Designing a minibinder against an AMP-binding enzyme from Betaproteobacteria

The target is an AMP-binding enzyme from Betaproteobacteria, and the sequence used here may be only one domain of it. Enzymes of this family typically use ATP to activate a carboxylic acid. The binder is a 74-residue helical minibinder.

Target sequence: MAEAAVVGKPHEVKGEAVVAFVVLKGPRPTGEEARKIAAELKSWVAHEIGKIAQPDDIRFGENLPKTRSGKIMRRLLRSIAKGEEITQDTSTLENPQILDQLQEPA

Starting binder sequence: QEEVVREMRRELRQEKRAVRKALRRRQRRRRNNDDDDEDDANEELLKALEKYIKVLVDFLGRPDYKELLKALLQ

This is the structural model for those sequences.
Amino acid sequence: MAEAAVVGKPHEVKGEAVVAFVVLKGPRPTGEEARKIAAELKSWVAHEIGKIAQPDDIRFGENLPKTRSGKIMRRLLRSIAKGEEITQDTSTLENPQILDQLQEPA
Amino acid sequence: QEEVVREMRRELRQEKRAVRKALRRRQRRRRNNDDDDEDDANEELLKALEKYIKVLVDFLGRPDYKELLKALLQ
Repeated sequence: MAEAAVVGKPHEVKGEAVVAFVVLKGPRPTGEEARKIAAELKSWVAHEIGKIAQPDDIRFGENLPKTRSGKIMRRLLRSIAKGEEITQDTSTLENPQILDQLQEPA
Repeated sequence: QEEVVREMRRELRQEKRAVRKALRRRQRRRRNNDDDDEDDANEELLKALEKYIKVLVDFLGRPDYKELLKALLQ
């Protein structure tokens, strides 16, 4: 199932950057394929809505971190987007690789 | 099918309007120099973008997305 979560992070020039975490229906893309898909998504948003809404960073995972109730763990995603040390409780993660995948930029 | 394209077009337009509305609200809050209201408007914008991107990613994950894309541009 495709999923998306969008968070912000501080940006030196524009005040805040937009970071999108994406789960595709198919296999998680890496390398050149991931960069190509990310560029298409960024271009689509810029064209349809405007550059102000364009994601500055897109990251791909096989899943997104969720609480036991199924709510996306946005605080954790913000920490990942900023490159900060993960200090939150991660015991509900289905797969320990989720954090590594989402920390890898496209 | 035409029904898939129609539903996708409807969802994309709906979420695009929500993003544009959130952008206008954030711009007004910045003019008023209200930091607490701007933080709320930023979160509203990010949530609207999230919904738009999810619809887009669902669309791009389809094997027939190129044909659907051509139909959407009409």

The site on the target has two parts. One is a helical face containing Lys36, Glu40, Leu41, Trp44, Val45, Glu48, Ile49, Ile52 and Ala53. The other is a set of strands and loops around Ala4, Ala5, Val6, Val7, Glu16, Val22 and Leu24, with Arg74 nearby. It is therefore largely greasy, with charged residues scattered through it. In the starting model, binder helix 1 lies along target residues Glu48 to Ile52. Binder helix 2 covers the strands and much of the helical face, and helix 3 adds a contact with Trp44.

No laboratory measurement supports anything below: the structures and the binding outcomes are all computed predictions. Each variant was compared with the current lead, which at the outset was the starting design.

The first variant combined two substitutions in binder helix 1, lysine 16 to arginine and arginine 30 to tyrosine. Lys16 packed on target Glu48 and Ile49 and formed a salt bridge with Glu48, while Arg30 had no steady contact. Predicted affinity was essentially unchanged, and the lead stayed as it was. Arg16 reproduced every contact of Lys16, and Tyr30 still touched nothing. The likely reason is that arginine carries the same positive charge to Glu48.

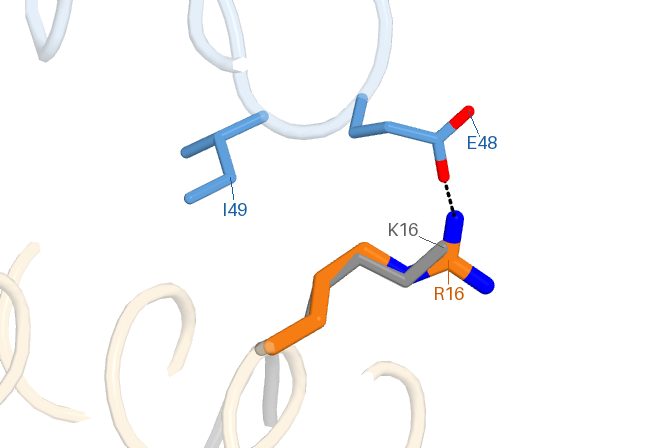
Lysine 16 to arginine on the binder, with the old side chain in gray, the new one in orange, and target residues Glu48 and Ile49 in blue. Dashes in these pictures mark polar contacts in a single prediction; some don't hold up in repeat predictions, and the text doesn't count them.

The next variant changed three positions on binder helix 2: glutamate 43 to asparagine, leucine 49 to glutamine and glutamate 50 to tyrosine. Glu43 was only loosely near target Arg78, and Leu49 packed on Ala53. Glu50 packed on Ala4, Ala5 and Val6, hydrogen-bonded to the backbone of Val6 and formed a salt bridge with Arg74. The variant was far inferior by the score and was dropped. Tyr50 still packed on the strand residues but lost both polar links, and Gln49 now hydrogen-bonded to the backbone of Ala53. Losing the negative charge opposite Arg74 probably hurt, although the three changes cannot be separated.

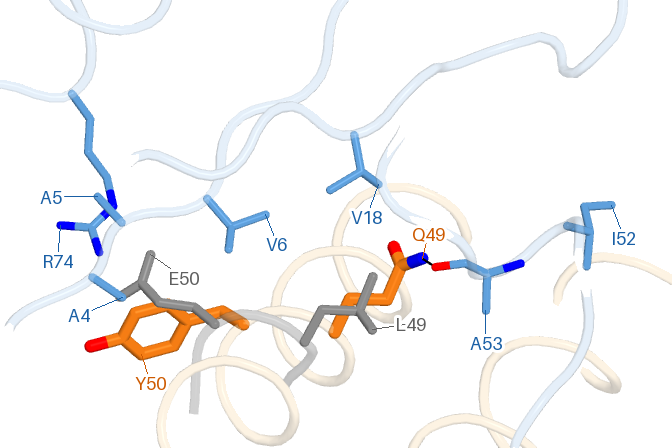
Glutamate 50 to tyrosine and leucine 49 to glutamine on the binder, near target residues Ala4, Ala5, Val6, Val18, Ile52, Ala53 and Arg74.

Another variant carried arginine 20 to isoleucine, leucine 23 to alanine and aspartate 58 to serine. Arg20 hydrogen-bonded to the backbone of target Glu48, Leu23 packed on Ile52, and Asp58 sat loosely near Ala2 and Lys25. This set was predicted to bind about as well as the lead, which was kept. Ile20 made only a marginal contact with Ile49, Ala23 still reached Ile52, and the backbone of Ser58 hydrogen-bonded to Lys25. That new bond may have offset the one lost at position 20.

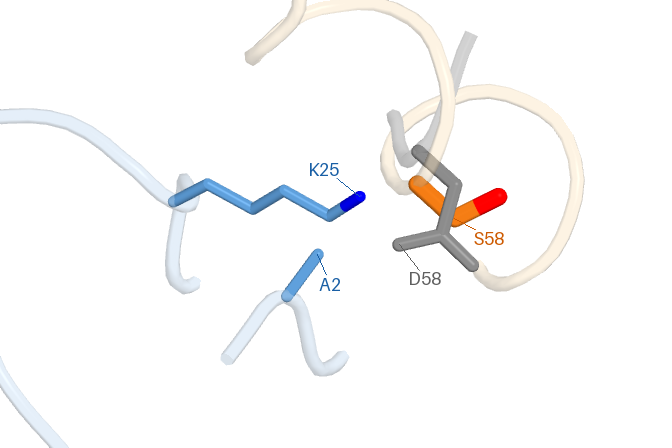
Aspartate 58 to serine on the binder, beside target residues Ala2 and Lys25.

Position 16 was then revisited with lysine 16 to valine, alongside arginine 62 to glutamine in a loop. Lys16 had its packing and salt bridge at target Glu48, while Arg62 had no steady contact. The score barely moved, and the lead was unchanged. Val16 kept only the packing on Ile49, and Gln62 remained without a contact. The contacts alone do not explain why losing the salt bridge cost so little.

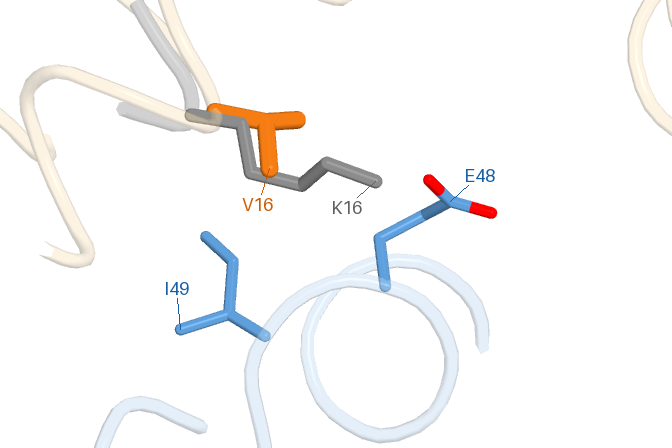
Lysine 16 to valine on the binder, facing target residues Glu48 and Ile49.

The following variant paired arginine 20 to leucine with tyrosine 52 to glutamine. Arg20 held the backbone of target Glu48, while Tyr52 hydrogen-bonded to Trp44 and packed on Trp44, Val45 and Ile49. The pair was predicted to diminish binding, and the lead stood. Leu20 only grazed Ile49, and Gln52 kept Ile49 alone. A polar, non-aromatic side chain probably suits this greasy patch poorly. Isoleucine at position 20 had appeared earlier without a net loss, which makes position 52 the likelier source of the trouble, though not a proven one.

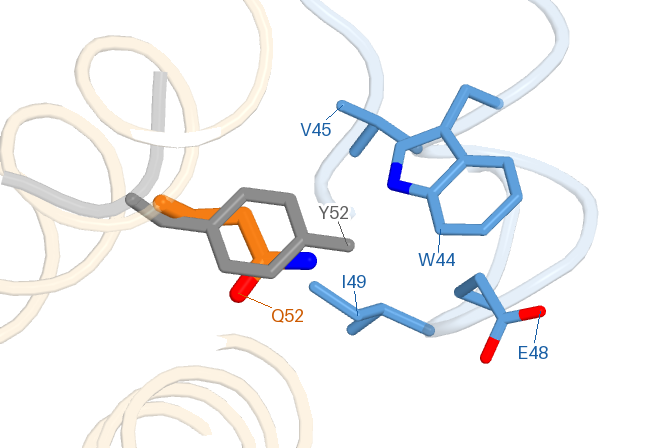
Tyrosine 52 to glutamine on the binder, near target residues Trp44, Val45, Glu48 and Ile49.

In the next variant, leucine 23 became valine and glutamate 50 became tryptophan. Leu23 packed on target Ile52, and Glu50 had its strand packing, its hydrogen bond to the Val6 backbone and its salt bridge with Arg74. Predicted affinity decreased, so the substitutions were not carried forward. Val23 still packed on Ile52. Trp50 packed on Ala5 and Val6 and hydrogen-bonded to the backbone of Ala4, but it had no link to Arg74. As with tyrosine, the missing charge is the plausible weakness.

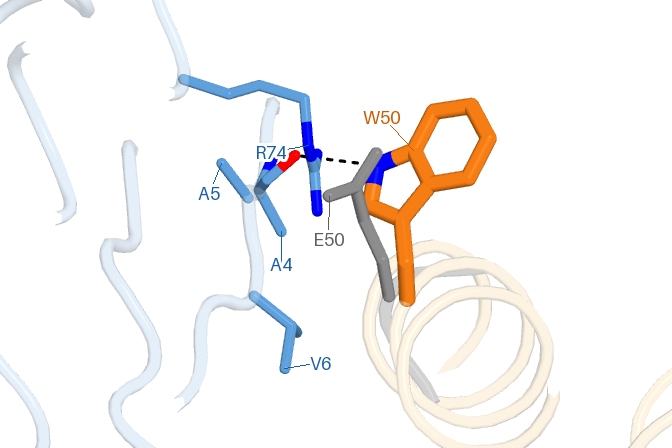
Glutamate 50 to tryptophan on the binder, with target residues Ala4, Ala5, Val6 and Arg74.

A helix 2 variant brought together tyrosine 52 to tryptophan, lysine 54 to isoleucine and valine 57 to glutamate. Tyr52 contacted target Trp44, Val45 and Ile49, Lys54 was loosely near Ala2 and Ala4, and Val57 packed on Val22, Leu24 and Leu41. The result was predicted to bind far worse, and the lead was retained. The model did not settle on a reliable placement for this variant, so its new contacts cannot be read. One plausible cause is the negative charge that Glu57 would bring to a greasy pocket.

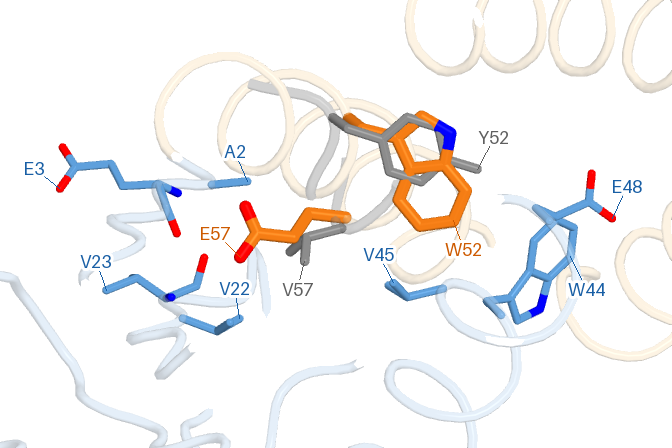
Valine 57 to glutamate and tyrosine 52 to tryptophan on the binder, with target residues Ala2, Glu3, Val22, Val23, Trp44, Val45 and Glu48.

Next came tyrosine 52 to phenylalanine with lysine 66 to arginine. Tyr52 had its hydrogen bond to target Trp44 and its packing on Trp44, Val45 and Ile49, whereas Lys66, on helix 3, had no steady contact. This variant was superior by the score and became the current lead. Phe52 packed on Val45, Glu48 and Ile49. Arg66 formed a salt bridge with Glu40 and packed on it, despite lying close to the like-charged Lys36. Binder Phe59 now packed on Trp44 and Leu73 on His47. The new charge pairing with Glu40 may have helped, but the two substitutions were not tested apart.

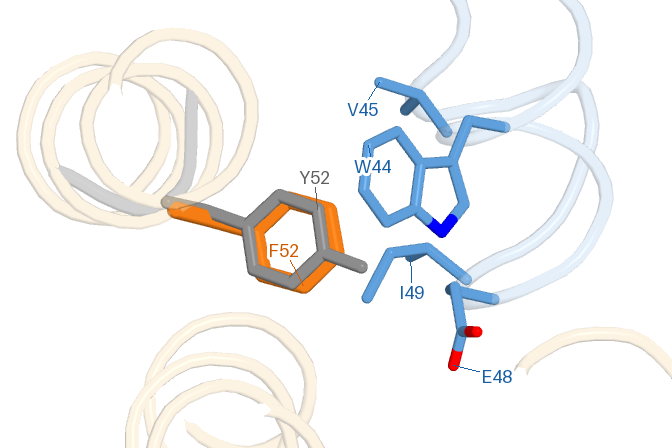
Tyrosine 52 to phenylalanine on the binder, near target residues Trp44, Val45, Glu48 and Ile49.

On that background, asparagine 42 to arginine was combined with leucine 45 to phenylalanine. Asn42 hydrogen-bonded to target Glu16, and Leu45 had no steady contact. Binding was predicted to be much the same, and the lead did not change. Arg42 formed a salt bridge with Glu16, as did binder Arg26, and Phe45 packed on Ala53. Why these added contacts brought no predicted gain is not evident from the model.

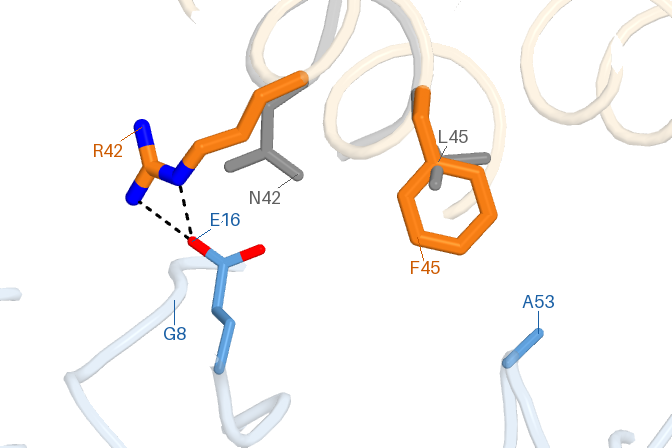
Asparagine 42 to arginine and leucine 45 to phenylalanine on the binder, with target residues Gly8, Glu16 and Ala53.

Two residues facing target Trp44 were changed next: phenylalanine 59 to isoleucine and leucine 69 to methionine. Both had packed on that tryptophan. The pair was predicted to boost binding and was carried forward as the current lead. Met69 kept its contact, while Ile59 had none. Binder Leu60 and Tyr65 now packed on Trp44, and Leu73 let go of His47. The smaller Ile59 may have left room for these neighbors.

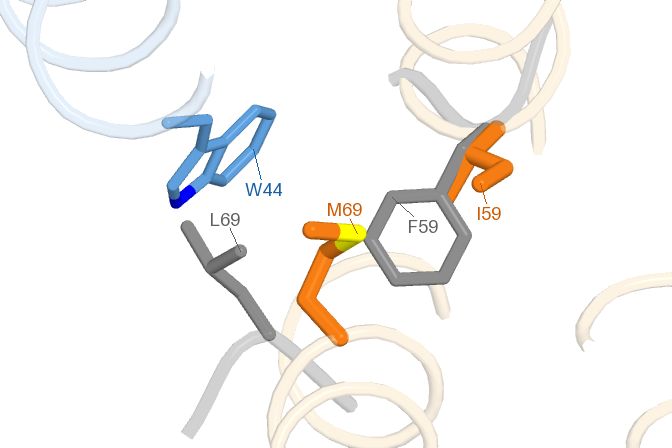
Leucine 69 to methionine and phenylalanine 59 to isoleucine on the binder, around target residue Trp44.

Leucine 45 to phenylalanine then returned, this time with lysine 47 to arginine and arginine 62 to glutamine. None of the three original residues had a steady target contact. Predicted affinity increased, and this variant became the current lead. Phe45 packed on target Ala53. Arg47 hydrogen-bonded to the backbone of Val6 and packed on Arg74, despite their like charges, and Gln62 touched nothing. The new contacts at 45 and 47 are the likely source of the gain, in unknown proportion.

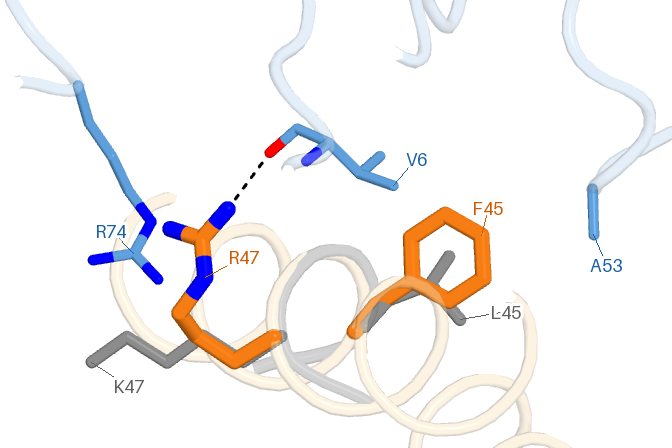
Lysine 47 to arginine and leucine 45 to phenylalanine on the binder, beside target residues Val6, Ala53 and Arg74.

A further variant made leucine 12 to phenylalanine, leucine 23 to isoleucine and leucine 73 to methionine. Leu12 had no steady contact, Leu23 packed on target Ile52, and Leu73 packed on Glu48. The score was level with the lead, which stayed in place. Phe12 packed on Glu48, and Met73 packed on His47 and Glu48, but Ile23 made only marginal contacts. Gains and losses may simply have balanced.

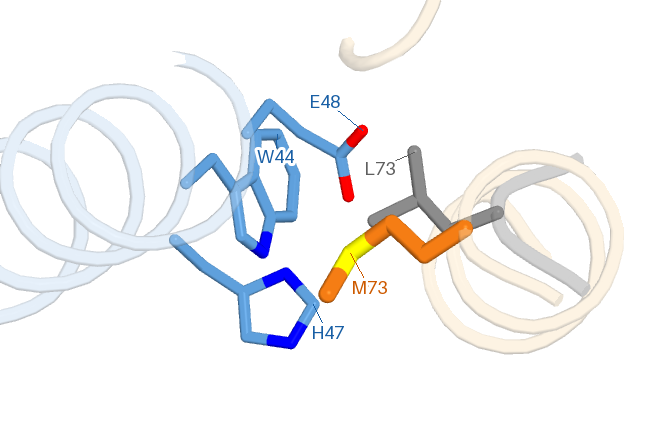
Leucine 73 to methionine on the binder, with target residues Trp44, His47 and Glu48.

Two helix 3 side chains were then cut back, arginine 66 to alanine and leucine 73 to alanine. Arg66 packed on target Glu40 and formed a salt bridge with it, and Leu73 packed on Glu48. The outcome was far worse predicted binding, and the lead was kept. Neither alanine had a steady contact, and binder Tyr65 lost its hydrogen bond to Glu40. Alanine is too small and uncharged to replace the pairing with Glu40, which probably accounts for part of the drop.

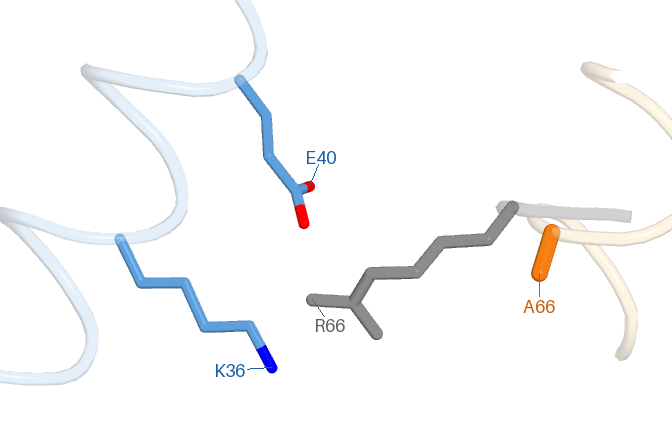
Arginine 66 to alanine on the binder, facing target residues Lys36 and Glu40.

Leucine 12 to phenylalanine was also tried with leucine 46 to tyrosine and leucine 60 to valine. Leu12 had no steady contact, Leu46 packed on target Val7, and Leu60 packed on Ile37, Leu41 and Trp44. No real change in affinity was predicted, and the lead held. Tyr46 packed on Val6, Val7, Gly8 and Glu16 and hydrogen-bonded to Glu16, while Phe12 packed on Glu48. Val60 kept only Trp44, and its smaller size may have offset the contacts gained elsewhere.

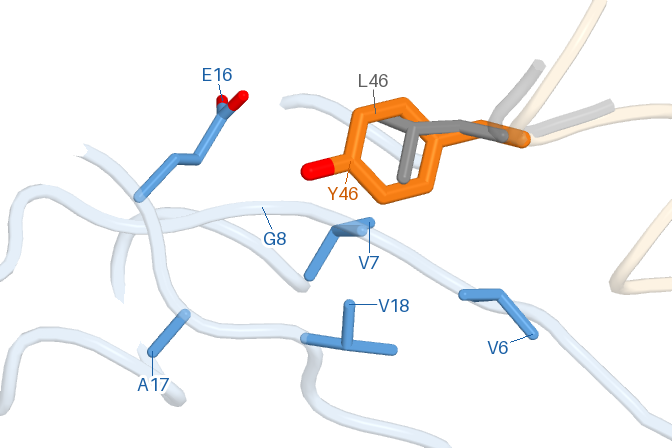
Leucine 46 to tyrosine on the binder, with target residues Val6, Val7, Gly8, Glu16, Ala17 and Val18.

Another variant joined asparagine 42 to methionine, glutamate 50 to aspartate and tyrosine 65 to phenylalanine. Asn42 hydrogen-bonded to target Glu16. Glu50 had its strand packing, its Val6 backbone bond and its Arg74 salt bridge, and Tyr65 hydrogen-bonded to Glu40 and packed on Glu40 and Trp44. The set was inferior by the score and was set aside. Asp50 kept both polar links but lost Ala4, while Met42 and Phe65 kept only packing. The two lost hydrogen bonds are a plausible reason, though the shorter Asp50 may also have contributed.

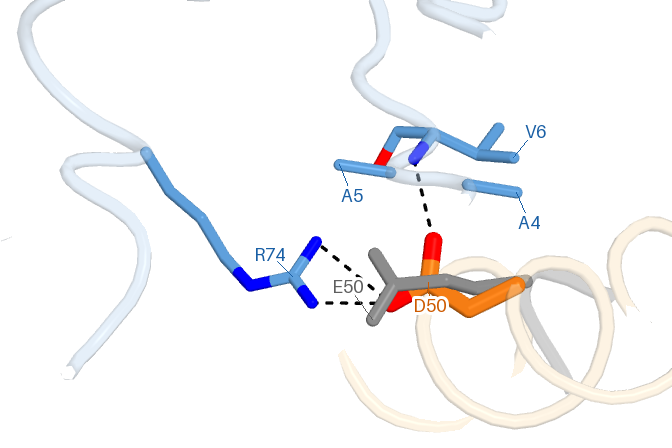
Glutamate 50 to aspartate on the binder, near target residues Ala4, Ala5, Val6 and Arg74.

Leucine 23 to isoleucine and leucine 73 to methionine were also tested without the change at position 12. Leu23 packed on target Ile52 and Leu73 on Glu48. Once more the prediction was a tie, and the lead was not replaced. Ile23 kept Ile52, and Met73 packed on Trp44, His47 and Glu48. These swaps between greasy side chains of similar size seem to be tolerated.

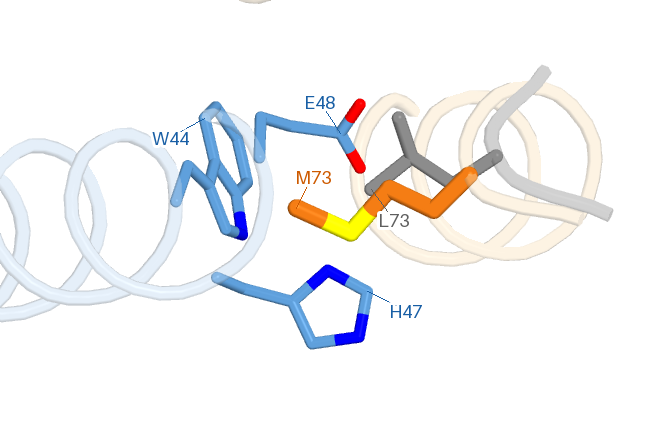
Leucine 73 to methionine on the binder, alongside target residues Trp44, His47 and Glu48.

The best design overall was therefore the lead established by phenylalanine 45, arginine 47 and glutamine 62, on top of the earlier changes at 52, 59, 66 and 69. It was predicted to bind far better than the starting design.

Final binder sequence: QEEVVREMRRELRQEKRAVRKALRRRQRRRRNNDDDDEDDANEEFLRALEKFIKVLVDILGQPDYRELMKALLQ

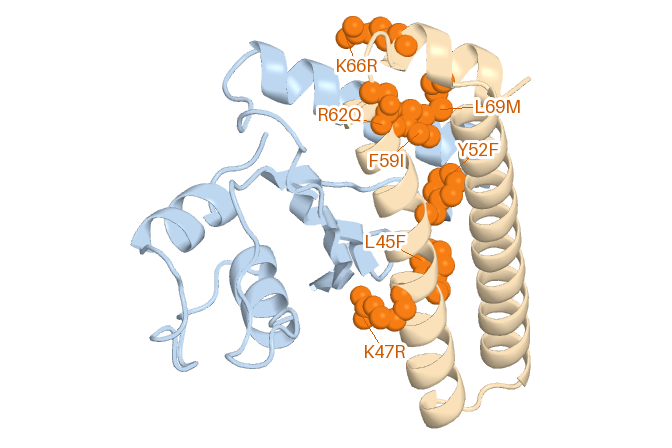
The whole final complex, with the target in pale blue, the binder in pale orange, and the side chains that differ from the start shown as orange spheres.

Taken together, the predictions favor a binder that covers the greasy surface and meets the charges around it. At position 50, they favor glutamate, which packs on target Ala4, Ala5 and Val6 and pairs with Arg74; tyrosine, tryptophan and aspartate all appeared in weaker variants, though never alone. At position 66, arginine is favored for its salt bridge with Glu40, and alanine there accompanied a large loss. Position 52 lies over Val45 and Ile49 and seems to want phenylalanine, while glutamine looks like a poor fit. Around Trp44, the best design uses Leu56, Leu60, Tyr65 and Met69, with a modest isoleucine at 59.

Phenylalanine 45 on Ala53 and arginine 47 at the Val6 backbone came in together with a gain, but phenylalanine 45 had earlier brought none alongside arginine 42. Val57 sits among Val22 and Leu24, where a charged side chain is best avoided, although that evidence comes from a variant with other changes. Positions 12, 16, 23 and 73 look more forgiving, provided 73 is not cut to alanine, a change seen only together with the loss of Arg66. More contacts did not reliably mean stronger predicted binding, so an added contact is best treated as a suggestion to test.